User: The target is a Roadblock/LC7 domain-containing protein from Hymenobacter.

Target sequence: MSAATSQPEKVIQLIKAELPGLRVVAAIDVASGKCLASYCRPRAPAAEWVAEHHATTVRQQQLALQAWPGRPEQLTDMLIPMRRHLHLLRVARKGEWFVYLAVKADELSLALAREVLRMAMKRAGC

Starting minibinder: MKYKIEVITPDGVIISISNNASKKLLKEVIELIKSLDDPEIFIVKKDGSREKISLEEFEKLVDE

Structure prediction before any mutation:
């Protein structure tokens, strides 16, 4: 990677290298829902739709956490295991953007998918 | 009967599991919960009410 590669682009490339079953990955601005970088396999949902949809989810979860007595105010990870796909997201350290990914449930364990996401973001400095 | 499981930790981890998850996947979630810091586990019923359950209760539900 060149020194000009952004953190979002670096994270996407690291995840692509580690996950052969990756269907979609997107780096998404929390406030705007803008897709900062993405990769989608053929026939996957458009990255922009995925970005807007999940940014809404993240903002709603952050509001719900703030409203819950005794709960932390910040979202770190959200894991949504489903019958055919694992959906994961992780919020960057400063809370301004997050990475969402989807993989097939029968190709990767939930714990491994989470660790790959965590390590990719750590290695990119976020 | 359909139910949803939510797992929440004080450091901001949320796991949201629908009733259509496989038993294999639910067992993977159980193992992940064991590694989390102070997790709370809830059954979310169709009417929106939430019932806190223990990990042991969740394990029993999965084995059924």
């Amino acid at each position: 990677m060149s020194a000009a590669t952004s953190q979002p682009e670096k994270v996407i490339q690291l995840i692509k290298a580690e996950l052969p079953g990756l269907r979609v990955v997107a780096a998404i601005d929390v406030a705007s829902g803008k897709c900062l970088a993405s990769y989608c396999r053929p026939r996957a949902p458009a990255a922009e739709w995925v970005a807007e949809h999940h940014a809404t989810t993240v903002r709603q979860q952050q509001l719900a956490l703030q409203a819950w007595p005794g709960r932390p105010e910040q979202l770190t990870d959200m894991l949504i295991p489903m019958r055919r796909h694992l959906h994961l997201l992780r919020v960057a350290r400063k809370g301004e953007w997050f990475v969402y990914l989807a993989v097939k449930a029968d190709e990767l364990s939930l714990a491994l998918a989470r660790e790959v996401l965590r390590m990719a973001m750590k290695r990119a400095g976020c | 009967m359909k139910y949803k499981i939510e797992v929440i930790t004080p450091d901001g981890v949320i796991i949201s599991i629908s009733n259509n998850a496989s038993k294999k996947l639910l067992k993977e979630v159980i193992e992940l919960i064991k590694s989390l810091d102070d997790p709370e586990i809830f059954i979310v019923k169709k009417d929106g009410s939430r019932e806190k359950i223990s990990l042991e209760e969740f394990e029993k539900l999965v084995d059924e």

Advisor: Every structure and binding outcome here is a computed prediction, with no measured affinity behind it.

User: The first step changes the binder's L to F at position 25, E to W at 28 and R to L at 50. L25 touches target P81, M82 and L86, E28 meets target S109 and hydrogen-bonds to L110's backbone, and R50 lies against target W68. What happens?

Advisor: The variant is predicted to bind much worse, so the start remains the reference. No reliable bound arrangement emerges. Two bulky aromatics may crowd the helix face, but no change is isolated.

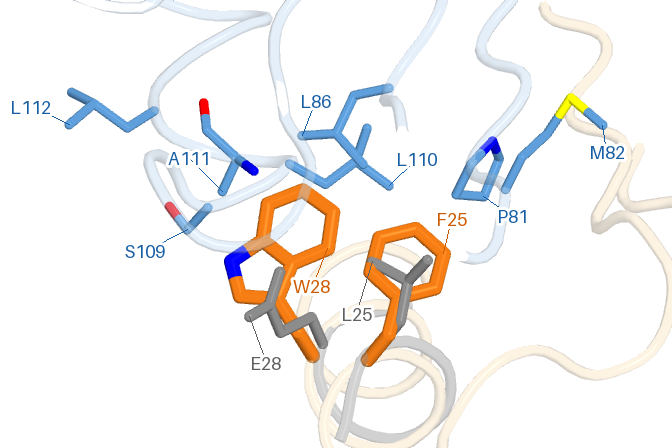
L to F at 25 and E to W at 28, overlaid on the reference pose near target P81, M82 and L110, with old side chains gray, new ones orange and target residues blue. Only one of the repeated predictions is pictured each time, with dashes for its possible hydrogen bonds; the discussion ignores those that don't recur across predictions.

User: What about I to F at position 8, S to L at 16 and E to S at 28? I8 touches target R71, S16 pairs backbones with target L79, and E28 meets target S109 and L110.

Advisor: This is expected to be a weaker binder and is dropped. L16 adds target I80, but F8 has no stable partner, S28 only grazes its neighbors, and binder I14 loses target L65. The losses probably outweigh the gain.

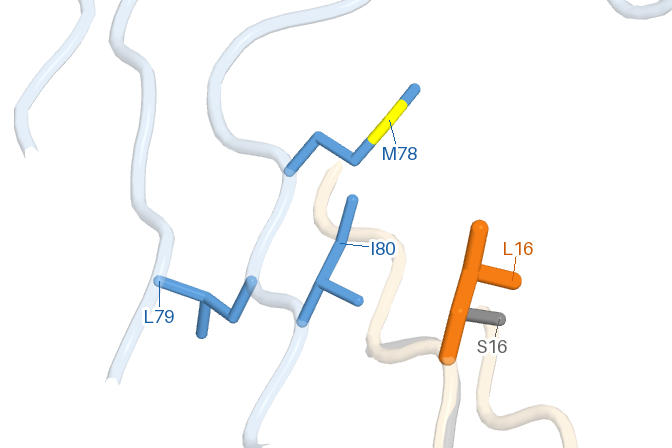
S to L at 16, with target M78, L79 and I80.

User: And P to L at position 10 with D to E at 38? P10 grazes target P72, while D38 has no steady contact.

Advisor: The pair is predicted to be helpful and becomes the reference. Their own contacts stay the same and don't explain it, though binder I8 now reaches target W68.

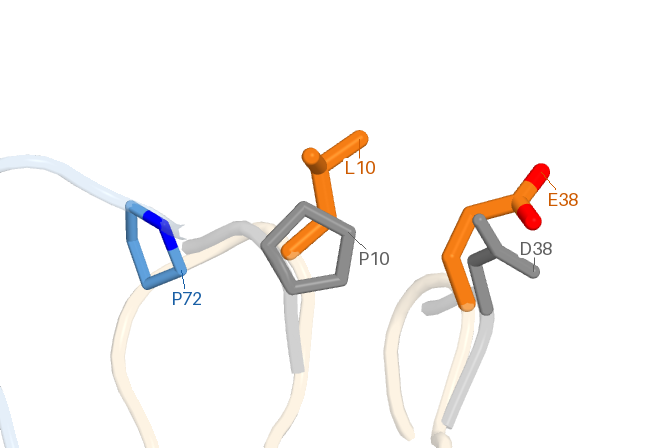
P to L at 10 and D to E at 38, with target P72.

User: Next come I to V at positions 14 and 17, and L to T at 25. I14 sits against target Q61, L65, L75 and M78, I17 skims target P81, and L25 covers target P81, M82 and L86.

Advisor: This design is predicted to bind better, and all three carry forward. V14 gives up only M78, V17 and T25 rest on P81, and binder I15 leaves it. Smaller side chains may let the binder settle more comfortably, though the credit can't be divided.

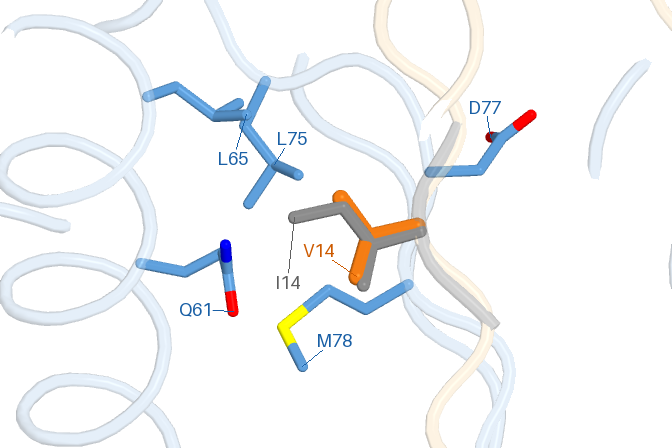
I to V at 14, with target Q61, L65, L75, D77 and M78.

User: How about V to Q at position 14, V to Y at 17 and S to D at 18? V14 touches target Q61, L65 and L75, V17 touches target P81, and S18 has no steady partner.

Advisor: A much weaker binder is expected, so the reference stands. Q14 hydrogen-bonds to Q61 and touches target M78 but loses both leucines, while Y17 keeps P81 and D18 stays free. A polar amide probably suits that greasy patch poorly.

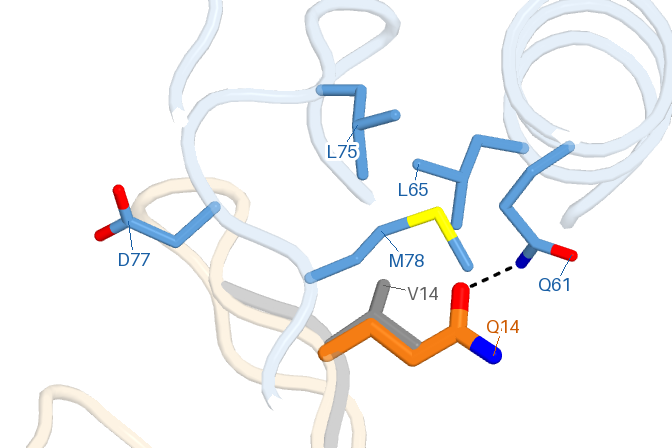
V to Q at 14, with target Q61, L65, L75, D77 and M78.

User: What of S to N at position 16 and A to V at 21? S16 pairs backbones with target L79, and A21 brushes target P81, M82 and R83.

Advisor: Together they are predicted to be helpful, giving a new reference. N16 keeps the pairing, and V21 packs against P81 and M82. That added nonpolar contact may contribute, though neither change is tested alone.

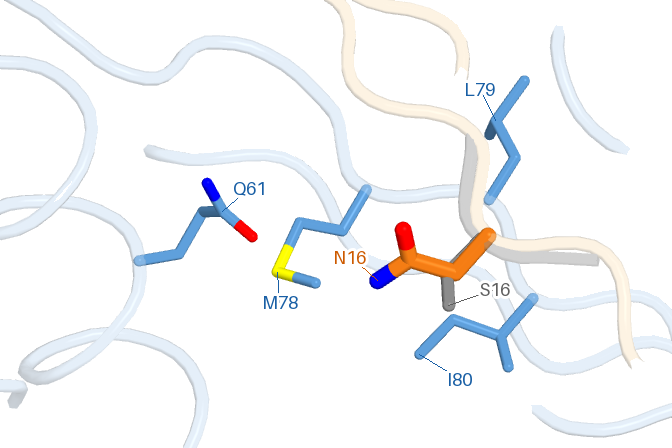
S to N at 16, with target Q61, M78, L79 and I80.

User: Now take T to S at position 9, N to G at 20 and I to V at 30. T9 has a backbone hydrogen bond with target R71, N20 grazes target R83, and I30 has no steady contact.

Advisor: They are predicted to be harmless but bring no gain, and aren't kept. S9 loses the bond, while G20 and V30 resemble their predecessors. Binder V14 and N16 pick up target M78 and I80, perhaps offsetting this and other lost contacts.

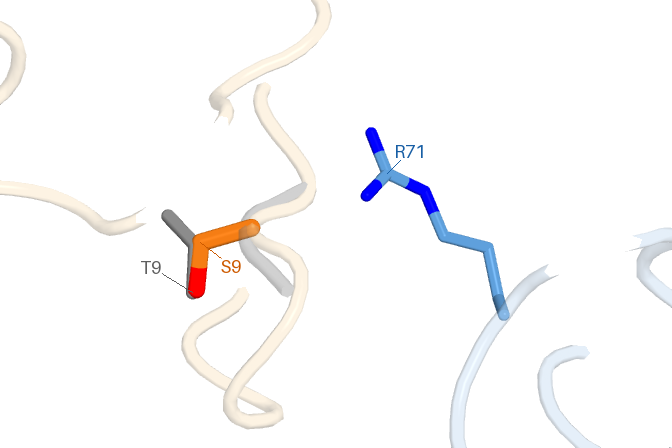
T to S at 9, with target R71.

User: What if N to G at position 20 comes with L to I at 32? N20 skims target R83, and L32 rests on target L110.

Advisor: Predicted binding is about level, so the reference stays. I32 adds target L79 and R114, and binder S18 pairs backbones with target P81. More contacts evidently need not mean a better prediction.

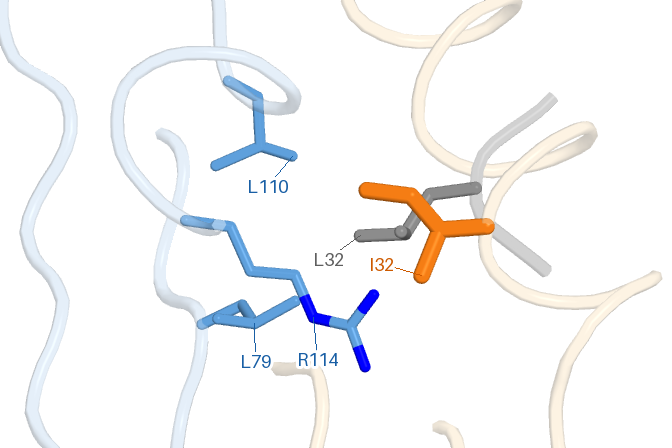
L to I at 32, with target L79, L110 and R114.

User: And N to A at position 19 with N to G at 20? N19 has no steady partner, and N20 brushes target R83.

Advisor: This is expected to be neither stronger nor weaker, and is set aside. Neither new residue engages the target any further, suggesting these loop side chains matter little.

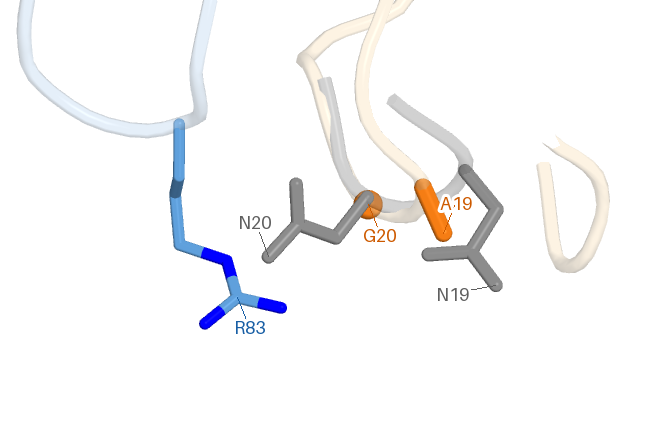
N to A at 19 and N to G at 20, with target R83.

User: Consider S to G at position 18, N to A at 19 and L to I at 32. S18 grazes target P81 and M82, N19 is free, and L32 touches target L110.

Advisor: The trio is predicted to be harmless, without displacing the reference. G18 pairs backbones with P81, A19 brushes target R83, and I32 adds target L79 and R114. Binder R50 loses target W68, so gains and losses may cancel.

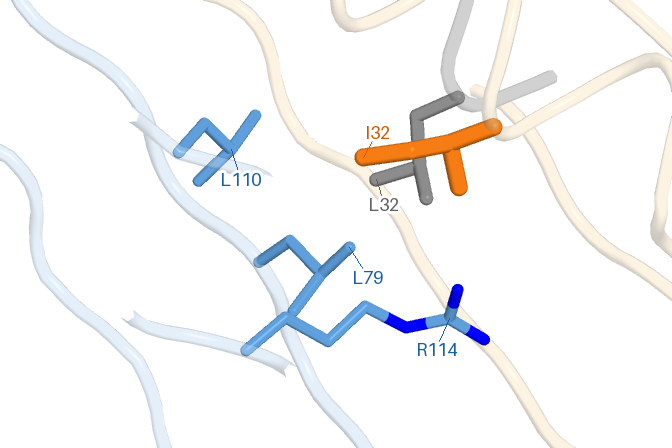
L to I at 32, with target L79, L110 and R114.

User: How does T to S at position 9 fare with L to I at 32? T9 bonds to target R71, and L32 meets target L110.

Advisor: It is predicted to bind about as well, and isn't kept. S9 again loses the bond, while I32 adds target L79. That bond looks dispensable.

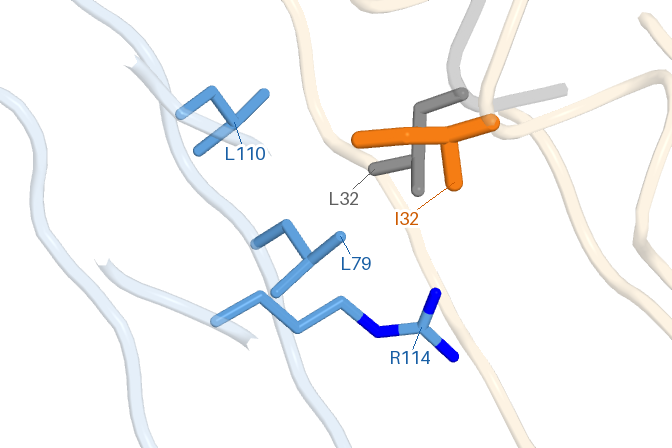
L to I at 32, with target L79, L110 and R114.

User: What about combining N to A at position 19, N to G at 20 and L to I at 32? N19 is free, N20 skims target R83, and L32 contacts target L110.

Advisor: No real shift in binding is predicted, and the reference holds. The loop side chains remain peripheral, and I32 reaches target L79 and R114. Leucine and isoleucine seem interchangeable here.

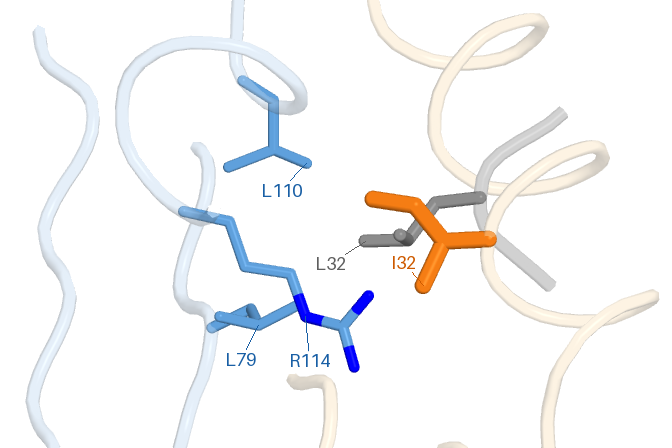
L to I at 32, with target L79, L110 and R114.

User: Suppose L to R at position 32 joins E to Q at 40. L32 packs against target L110, and E40 forms a salt bridge with target R71.

Advisor: This is predicted to be very harmful and is discarded. The complex has no dependable pose. R32 would put positive charge by a nonpolar surface and target R114, while Q40 can't form the salt bridge. Either could contribute.

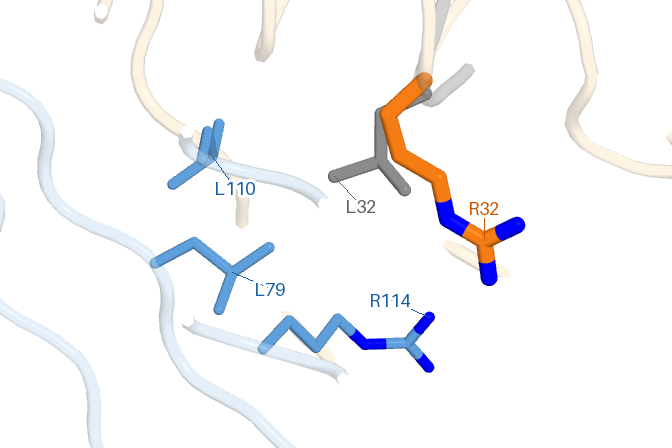
L to R at 32, overlaid on the reference pose, with target L79, L110 and R114.

User: And V to I at position 13, V to P at 29 and L to I at 32? V13 touches target D77, V29 grazes target P81 and L110, and L32 meets target L110.

Advisor: The variant is predicted to bind far worse and is dropped. Its placement on the target is uncertain. I32 is tolerated in other steps, so the likeliest cause is P29, since proline disrupts a helix's backbone hydrogen bonding.

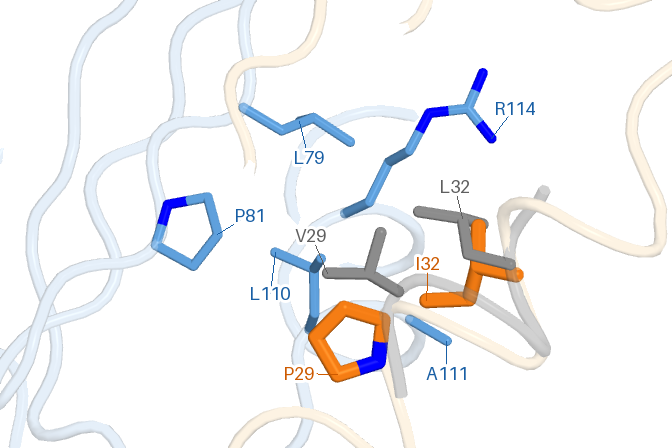
V to P at 29 and L to I at 32, overlaid on the reference pose, with target L79, P81, L110 and R114.

User: What follows from L to I at position 32, E to G at 38 and E to Y at 40? L32 touches target L110, E38 brushes target R71, and E40 forms the salt bridge with it.

Advisor: These are predicted to be harmless, leaving the reference in place. I32 adds target L79, G38 has no steady contact, and Y40 lies against target W68 as binder R50 leaves it. The salt bridge appears replaceable, which points toward R32 in the earlier pairing with Q40.

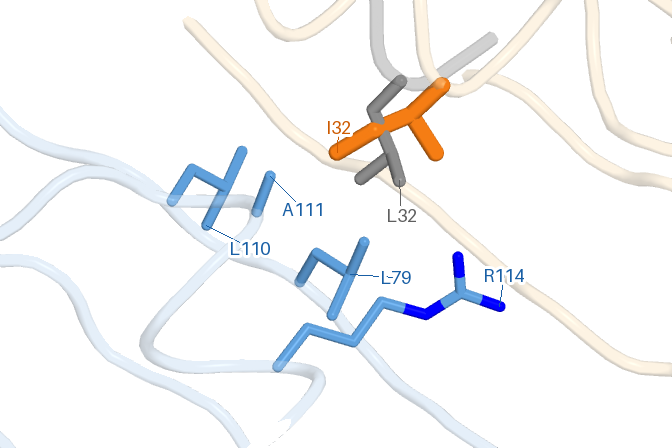
L to I at 32, with target L79, L110, A111 and R114.

User: How about I to Y at position 8, V to K at 14 and N to Y at 16? I8 touches target W68 and R71, V14 meets target Q61, L65 and L75, and N16 pairs with target L79.

Advisor: This is expected to be a far weaker binder and isn't kept. Y8 loses its contacts, and K14 retains only the leucines of its three packing partners. Y16 hydrogen-bonds to Q61 and packs against target M78 and I80, probably too little to offset those losses and a charge in a greasy patch.

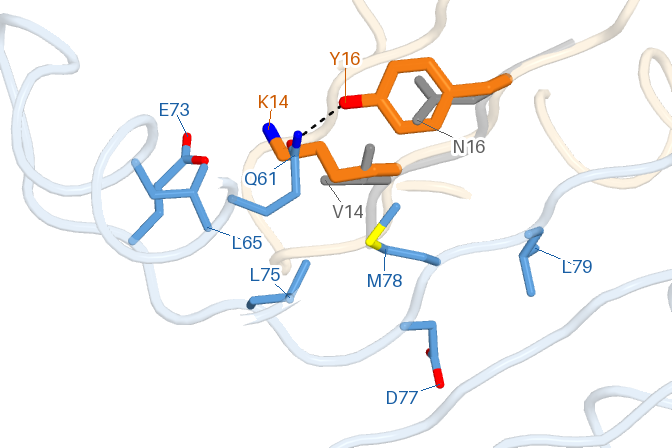
V to K at 14 and N to Y at 16, with target Q61, L65, L75, M78 and L79.

User: And V to L at position 13, N to H at 16 and N to D at 20? V13 touches target D77, N16 pairs with target L79, and N20 skims target R83.

Advisor: Binding is predicted to stay about the same, so the reference remains. L13 adds target L79 and R114, H16 bonds to target Q61 and touches I80, and D20 still skims R83. Binder V21 loses target P81, perhaps balancing the gains.

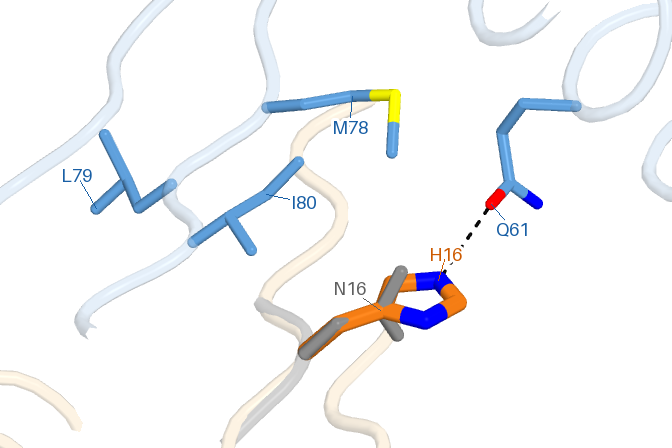
N to H at 16, with target Q61, M78, L79 and I80.

User: Which design is best overall?

Advisor: The reference from the sixth step is predicted to bind far better than the start, with a confidently modelled interface. It carries L10, V14, N16, V17, V21, T25 and E38.

Its sequence: MKYKIEVITLDGVVINVSNNVSKKTLKEVIELIKSLDEPEIFIVKKDGSREKISLEEFEKLVDE

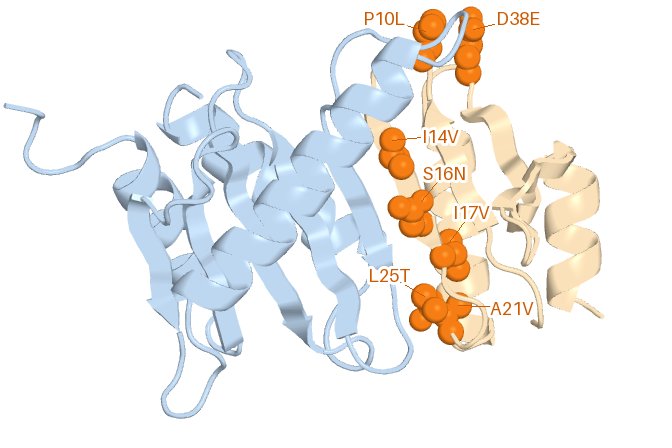
The final complex, with the target pale blue, the binder pale orange and side chains that differ from the start as orange spheres.

User: What does this target want from a binder?

Advisor: The predictions favor a strand whose positions 12, 14 and 16 pair backbones with target T76, D77 and L79. Binder position 14 suits a compact hydrophobic side chain against target L65 and L75, while 16 accepts asparagine or histidine. Small, branched binder residues at 17, 21 and 25 fit around target P81. The best design also keeps I8 against target W68 and R71, and E28 and L32 against target L110, with isoleucine equally acceptable at 32. Binder loop positions 19 and 20 are permissive.

Since changes come in groups, the cautions are inferences. The predictions disfavor polar or charged residues at binder position 14, aromatics at 8, bulky aromatics at 25 and 28 together, proline at 29 and arginine at 32.